This site on an ArsR-family DNA-binding transcriptional regulator from the PVC group poses a mixed chemical problem. Its helices and strands present nonpolar and aromatic side chains next to several arginines and lysines, so a binder has to cover greasy surface while accommodating positive charge. The structures and binding changes described here are computational predictions, not experimental observations.

Target sequence: MKADIAMIDTPKCLNTSKVARLKKGLEADAFVDIAKIYKALSHPSRLQVLYLLGLEPCCVCDLSHVMGIPVPTASQYLRILRKAGLVEFEKDGKFIIYSLTLTARSLGDLGKVNGI

Starting design, a 70-residue minibinder: PPSPEEEINGIDMVMIYFDEAENEEEIEEVKKLGRENGEAARKLVKVIEKGSKKEVEAFAMKAMAELAAQ

Backbone model:
Amino acid sequence: MKADIAMIDTPKCLNTSKVARLKKGLEADAFVDIAKIYKALSHPSRLQVLYLLGLEPCCVCDLSHVMGIPVPTASQYLRILRKAGLVEFEKDGKFIIYSLTLTARSLGDLGKVNGI
Amino acid sequence: PPSPEEEINGIDMVMIYFDEAENEEEIEEVKKLGRENGEAARKLVKVIEKGSKKEVEAFAMKAMAELAAQ
């Protein structure tokens, strides 16, 4: 009983082992990263960027022309998606070429049967 | 002379590496990169040297918009 009381700094609880198990599942870093992904995905035009990059790698000007949006807007979308871990880049001569990360490709398969 | 598209890509390159930079050594590499990649990127480096992060972003977005209008 003393150990149970010393481990809890909130209201007393009858099932301290259950609470301890559940607390392990709340390691904050994983949920912050997941929330960043969902925030980045909650925008129709950013979803279009991800769709296009899933078809083939693009520079910022490619996306601007295809989507009919200003170049600075395409740049901003790419930076938001990159910070969320959904887009990566590679230098190809004088150009930066953007492509999907493995994380982003994994998200695109949510509507299919995975694990077969 | 570089095309507007090449100048836009010079700015895009500086901005993406600037967002990645975490220390002064990495910032100096970004500045070197910008000096090698067009007139607009060179001007952006001067803003990086003197300005806040918000000023850098505003300059880059304005420059890309102006170049795209050519």
């Amino acid at each position: 009983m003393k150990a149970d009381i010393a481990m809890i700094d909130t209201p007393k609880c009858l099932n301290t082992s259950k609470v301890a198990r559940l607390k392990k599942g709340l390691e904050a870093d994983a949920f912050v990263d997941i929330a960043k992904i969902y925030k980045a995905l909650s925008h129709p035009s950013r979803l279009q960027v991800l769709y296009l990059l899933g078809l083939e790698p693009c520079c910022v000007c490619d996306l601007s022309h295809v989507m009919g949006i200003p170049v600075p807007t395409a740049s901003q979308y790419l930076r938001i998606l990159r910070k969320a871990g959904l887009v990566e880049f590679e230098k190809d001569g004088k150009f930066i070429i953007y492509s999907l990360t493995l994380t982003a490709r994994s998200l695109g398969d949510l509507g299919k049967v995975n694990g077969i | 002379p570089p095309s507007p598209e090449e100048e836009i890509n010079g700015i895009d390159m500086v901005m993406i590496y600037f967002d990645e930079a975490e220390n002064e050594e990495e910032i100096e590499e970004v500045k070197k990169l910008g000096r090698e990649n067009g007139e607009a990127a060179r001007k952006l480096v001067k803003v990086i040297e003197k300005g806040s992060k918000k000023e850098v972003e505003a300059f880059a977005m304005k420059a890309m918009a102006e170049l795209a209008a050519q």

The binder meets the target through its helices 1 and 4. Mutations are always in the binder, and target residues are marked as such. Each trial is compared with the reference, the best design so far, beginning with the starting design.

## Trial 1: Y17N

What happens when Y17, in helix 1, becomes asparagine?

Result: Y17N is predicted to destabilize the complex. Y17 rests against target F89, whereas N17 finds no lasting partner, and D12 loses its packing on target V60 and Y98. A short amide is probably a poor substitute for a ring beside this phenylalanine.

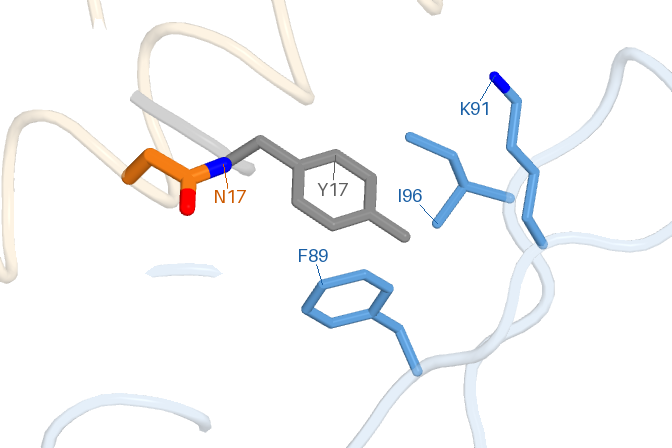
Y17N is shown near target F89, K91 and I96, with the old side chain gray, the new one orange and target residues blue. Throughout, dashed lines are the polar contacts of just the one model drawn; the description keeps to bonds found in a majority of the models.

## Trial 2: E5Q + E57L

How does the design fare with glutamine at position 5 in helix 1 and leucine at position 57 in helix 4?

Result: The modelled interaction gets weaker. Q5 keeps the contacts of E5 with target C61 and F95, but L57 only grazes target R79, with which E57 forms a salt bridge. I8 and D12 also lose packing. The missing charge pair may contribute, though the two mutations cannot be separated.

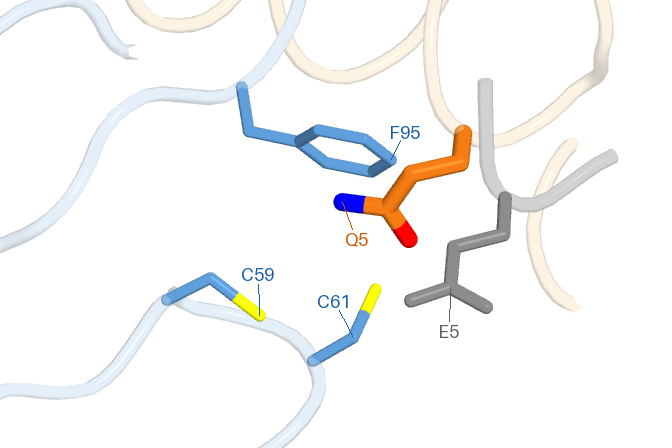
E5Q is shown with target C59, C61 and F95.

## Trial 3: E5P

What does proline do at position 5, near the start of helix 1?

Result: E5P is predicted to be deleterious. P5 still touches target F95 but no longer reaches target C61, and D12 loses packing on target V60 and Y98. Proline is often tolerated at the start of a helix, so its short reach may be the problem here.

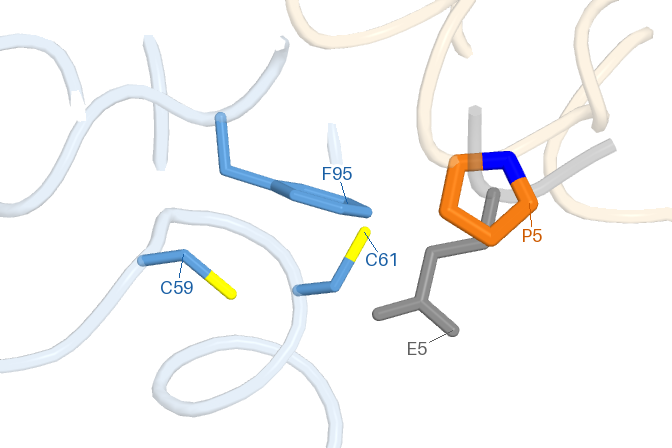
E5P is shown with target C59, C61 and F95.

## Trial 4: E20P

And what does proline do at position 20, further along helix 1?

Result: E20P is predicted to destabilize the complex severely, leaving no reliable binding arrangement. E20 lies against target R82 and F89 and forms a salt bridge with the arginine. Proline removes that charge and, lacking a backbone NH, may also distort the helix.

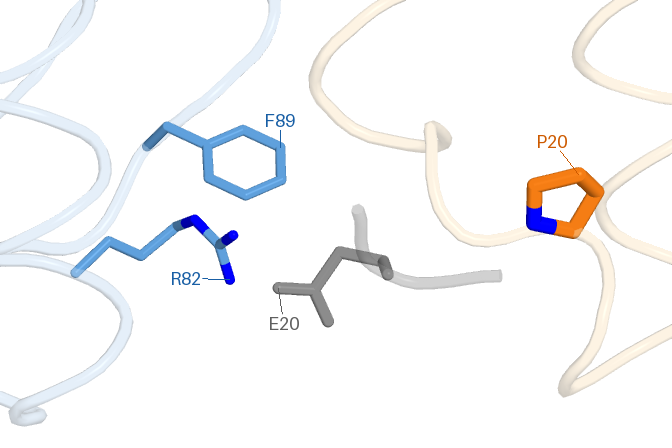
E20P, laid onto the reference's pose, is shown with target R82 and F89.

## Trial 5: D19W + M64V

What follows from tryptophan at position 19 in helix 1 and valine at position 64 in helix 4?

Result: The modelled interaction gets much weaker, and the binder's placement becomes uncertain. In the reference, D19 pairs with target R79 and touches target K83, while M64 spreads over target V71, P72 and S75. Either exchanging an acid for a bulky ring or shortening a flexible nonpolar chain could be responsible.

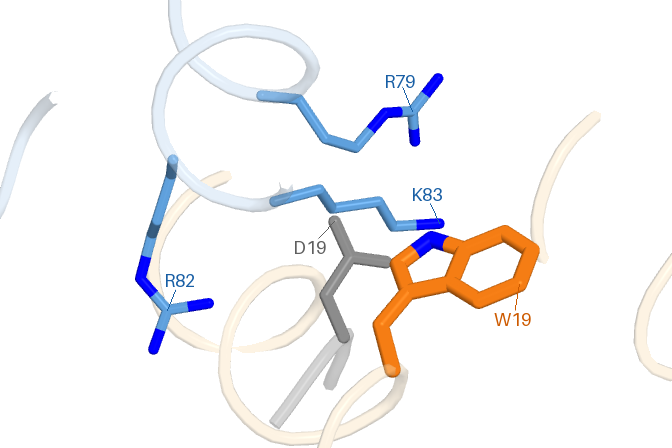
D19W is shown with target R79, R82 and K83.

## Trial 6: Y17W + E57F

How do tryptophan at position 17 and phenylalanine at position 57 affect the complex?

Result: The pair is predicted to stabilize the complex, and this design becomes the reference. W17 keeps the contact with target F89, possibly covering it better with its larger ring. F57 gives up the salt bridge to target R79 and instead lies against target Q76 and R79. This trial alone cannot assign the gain to either mutation.

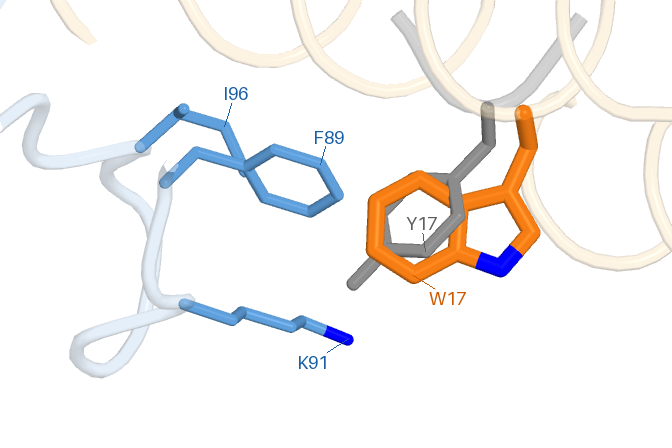
Y17W is shown with target F89, K91 and I96.

## Trial 7: N9W

What is the effect of tryptophan in place of N9, in helix 1?

Result: N9W is predicted to be strongly deleterious, with no dependable docking position. In the reference, N9 touches target F95 and hydrogen-bonds to the backbone of target I96. Pairing with a strand's backbone requires close approach and precise geometry, which a bulky indole probably cannot reproduce.

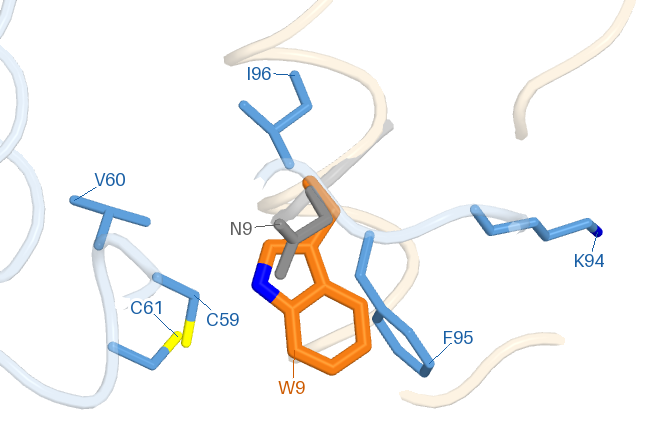
N9W is shown with target C59, V60, C61, K94, F95 and I96.

## Trial 8: E5I + E6Q

What happens when the neighboring glutamates of helix 1 become isoleucine and glutamine?

Result: The modelled interaction gets weaker. I5 retains the contact with target C61 and adds one with target F95, while Q6 touches target F95 just as E6 does. These contacts do not explain the decline, although removing two negative charges near a basic target may matter.

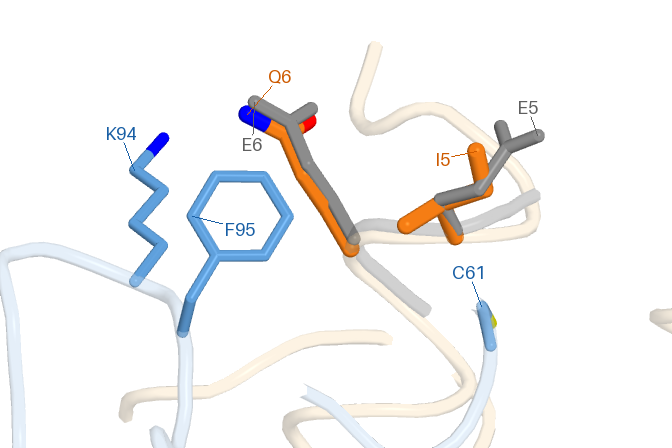
E5I + E6Q is shown with target C61, K94 and F95.

## Trial 9: D12W + A68R

How does the design respond to tryptophan at position 12 in helix 1 and arginine at position 68 in helix 4?

Result: A large destabilization is predicted, and no trustworthy pose emerges. In the reference, D12 hydrogen-bonds to and touches target Y98, and A68 sits against target V71. Both replacements are much larger, so crowding at either position is plausible.

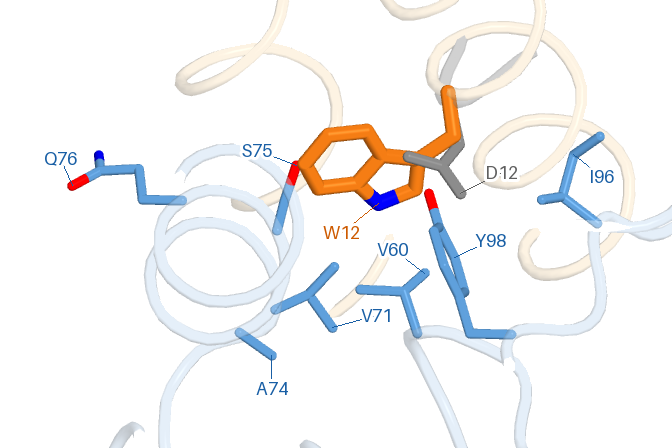
D12W, laid onto the reference's pose, is shown with target V60, V71, A74, S75, Q76, I96 and Y98.

## Trial 10: D12H + E39A

What comes of histidine at position 12 together with alanine at position 39, in helix 3?

Result: The combination is predicted to be beneficial and joins Y17W + E57F in the reference. Where D12 engages only target Y98, H12 hydrogen-bonds to target S75 and Y98 and packs among target S75, L78, I96 and Y98. A compact, polar ring seems suited to this partly nonpolar hollow. Position 39 makes no lasting target contact before or after, but an indirect contribution cannot be excluded.

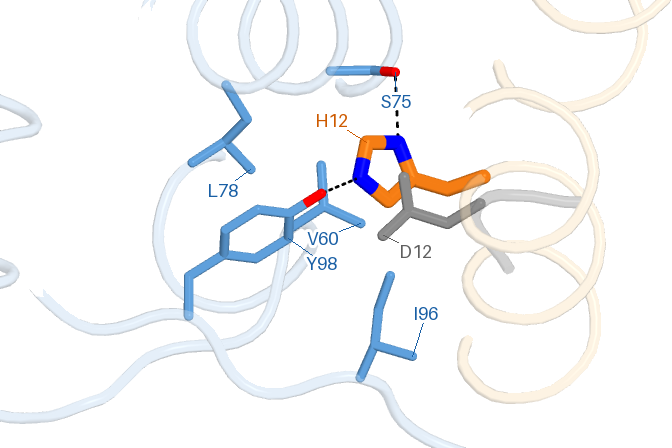
D12H is shown with target V60, S75, L78, I96 and Y98.

## Trial 11: I8T + E20K

What do threonine at position 8 and lysine at position 20 do together in helix 1?

Result: The modelled interaction gets far weaker. I8 spans target C61 and V71, but T8 reaches only the valine. K20 touches target F89 and loses the salt bridge to target R82, which D19 takes over. E5 and E6 also lose contact with target F95. Reduced nonpolar coverage and charge reversal may both be costly.

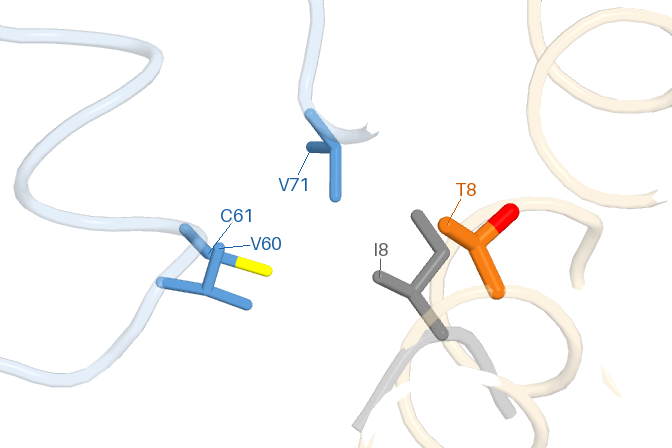
I8T is shown with target V60, C61 and V71.

## Trial 12: E6K + I16V

How does helix 1 fare with lysine at position 6 and valine at position 16?

Result: These mutations are predicted to destabilize the complex. E6 lies against target K94 and F95, whereas K6 holds no contact, perhaps repelled by the target lysine. V16 keeps target F89 and gains target I96 but lacks the contacts of I16 with target R79 and R82. N9 loses its backbone hydrogen bond, and new salt bridges from D19 and E20 apparently do not compensate.

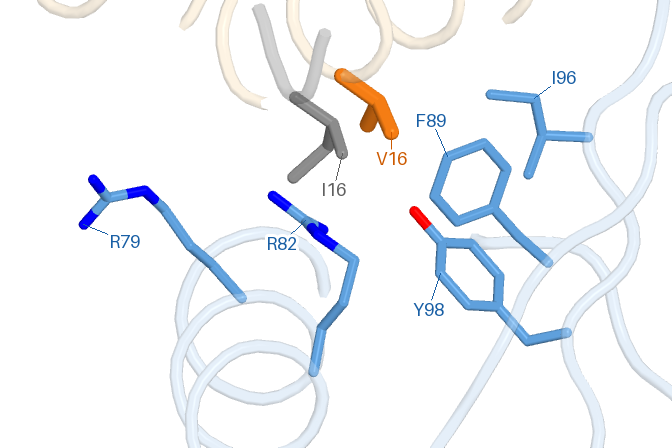
I16V is shown with target R79, R82, F89, I96 and Y98.

## Trial 13: H12A

What happens when H12 becomes alanine?

Result: H12A is predicted to be highly deleterious, and the binder has no well-defined position. A methyl group cannot hydrogen-bond to target S75 and Y98, and probably leaves a gap beside target L78 and I96. This single mutation supports an important role for the histidine side chain.

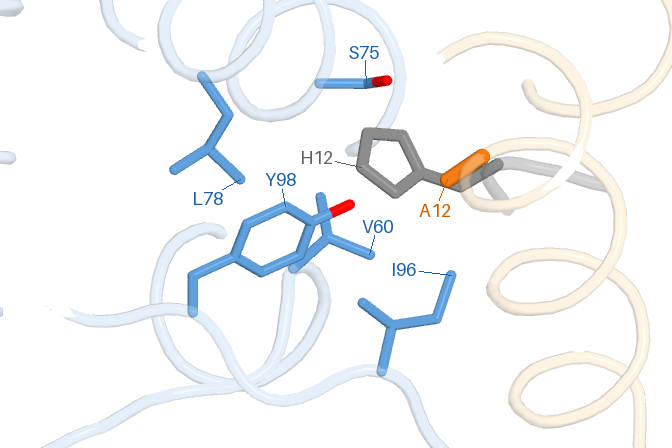
H12A is shown with target V60, S75, L78, I96 and Y98.

## Trial 14: E6R + F57H

What is the effect of arginine at position 6 combined with histidine at position 57?

Result: The modelled interaction weakens sharply. R6 loses the contact with target F95 and brings its positive charge close to target K94. H57 replaces packing on target R79 with a hydrogen bond, and H12 loses contact with target I96. Repulsion is a plausible cause, but H57 may share responsibility.

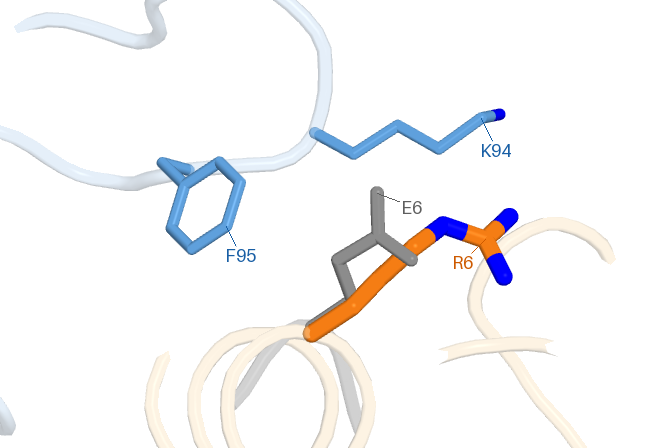
E6R is shown with target K94 and F95.

## Trial 15: E5A + I8L

How do alanine at position 5 and leucine at position 8 affect the design?

Result: The pair is predicted to destabilize the complex greatly, leaving the binding mode unresolved. In the reference, E5 touches target C61 and F95, and I8 touches target C61 and V71. Shortening one side chain and moving the branch point of the other may undo their shared fit around the cysteine.

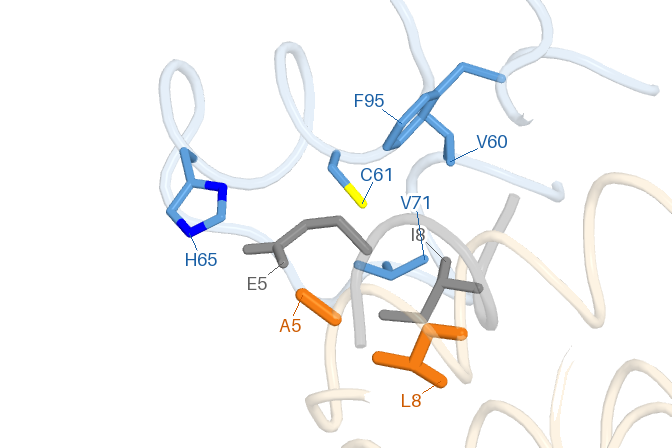
E5A + I8L is shown with target V60, C61, H65, V71 and F95.

## Trial 16: E6D

What follows when E6 becomes aspartate?

Result: E6D is predicted to be strongly deleterious. D6 gains a salt bridge with target K94 but loses target F95. E5 also loses that ring, N9 loses its hydrogen bond to the backbone of target I96, and M64 leaves target P72. The shorter acid may shift the binder, suggesting that length matters here as well as charge.

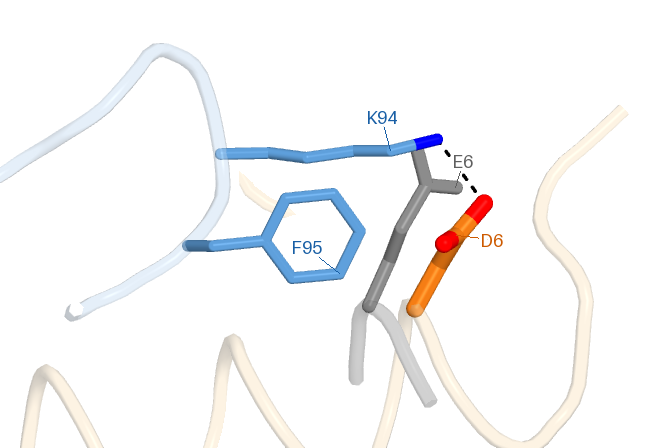
E6D is shown with target K94 and F95.

## Trial 17: A68L

What does leucine do in place of A68, near the end of helix 4?

Result: The modelled interaction gets much weaker. Both side chains touch target V71, and no other contact changes, so the contacts leave the loss unexplained. Limited room is one possibility, consistent with the outcome of D12W + A68R.

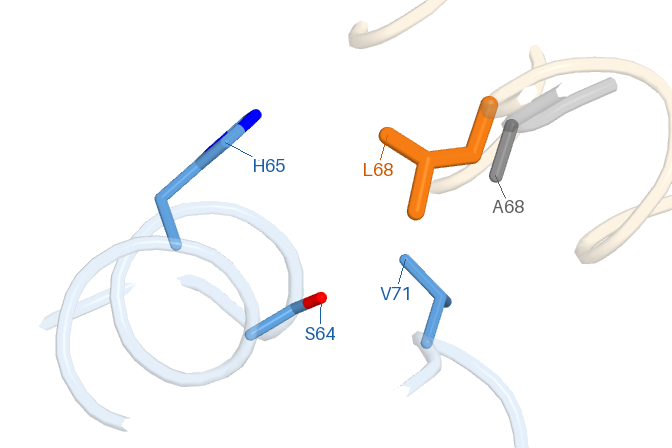
A68L is shown with target S64, H65 and V71.

## Trial 18: I16E

How does the complex respond to glutamate at position 16?

Result: I16E is predicted to destabilize it substantially. I16 nestles against target R79, R82 and F89. E16 forms a salt bridge with target R82, hydrogen-bonds to target Y98 and touches target F89 and I96, but N9 loses its backbone hydrogen bond, and E5 and E6 lose contacts. Shedding water from a carboxylate in these partly nonpolar surroundings may cost more than the new bonds repay.

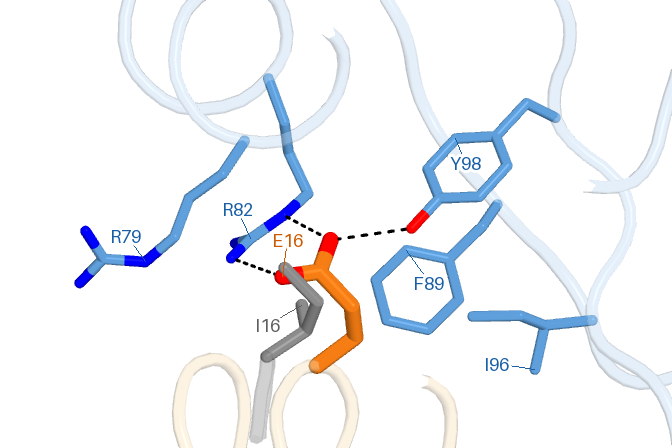
I16E is shown with target R79, R82, F89, I96 and Y98.

## Trial 19: F57E

What happens when position 57 returns to glutamate?

Result: F57E is predicted to be beneficial, and this design becomes the reference. E57 restores the salt bridge to target R79, which F57 only leans on. M15 gains contact with that arginine and D19 with target K83, while E20 loses packing on target R82. Charge pairing appears to suit this position better. That suggests Y17W supplied the gain in trial 6, although the background has since changed.

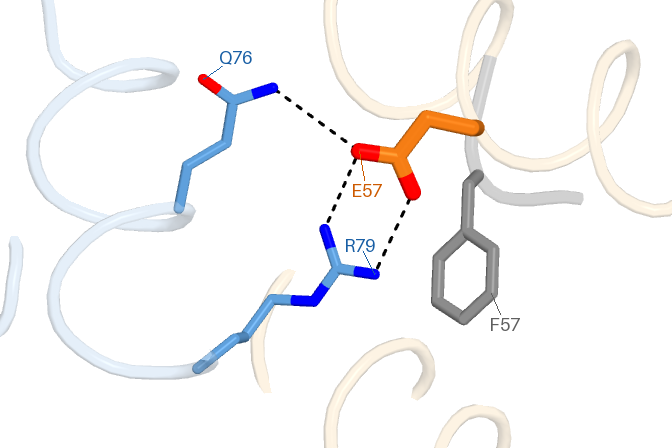
F57E is shown with target Q76 and R79.

## What the target wants

The best design overall carries D12H + Y17W + E39A and is predicted to form a much more stable complex than the starting design, with a well-defined modelled interface.

Final design: PPSPEEEINGIHMVMIWFDEAENEEEIEEVKKLGRENGAAARKLVKVIEKGSKKEVEAFAMKAMAELAAQ

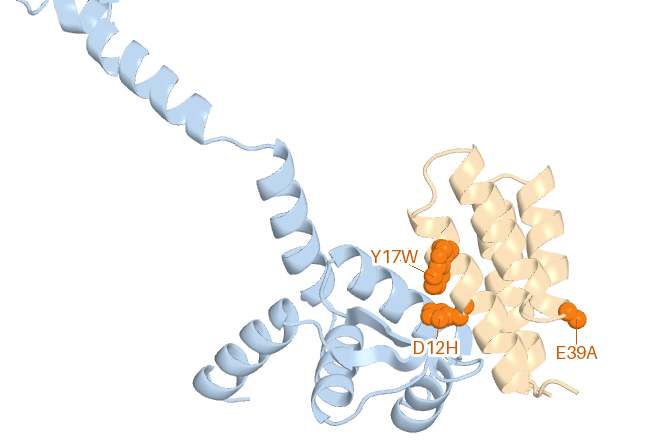
The final complex is shown with the target pale blue, the binder pale orange and side chains that differ from the start as orange spheres.

At the center, the predictions favor a compact hydrogen-bonding ring, H12, between target S75 and Y98, and an amide, N9, against the backbone of target K94 and I96. Around these they favor nonpolar coverage: I16 and the large aromatic W17 on target F89, and I8 on target C61 and V71. Helix 4 adds M61, M64, A65 and a small A68 over target V71 and P72, though only position 68 is tested alone.

Acids are favored at the basic edge, with D19 and E57 paired to target R79 and E20 to target R82. At positions 5 and 6, glutamates long enough to lie against target F95 fare best.

The predictions argue against bulk at 9 and 68, truncation at 12, charge at 16, a small polar residue at 17, and proline at 5 or 20. Positive charge at 6 or 20 also looks unfavorable, on evidence from paired mutations. A new salt bridge is not predicted to help when the surrounding fit is lost.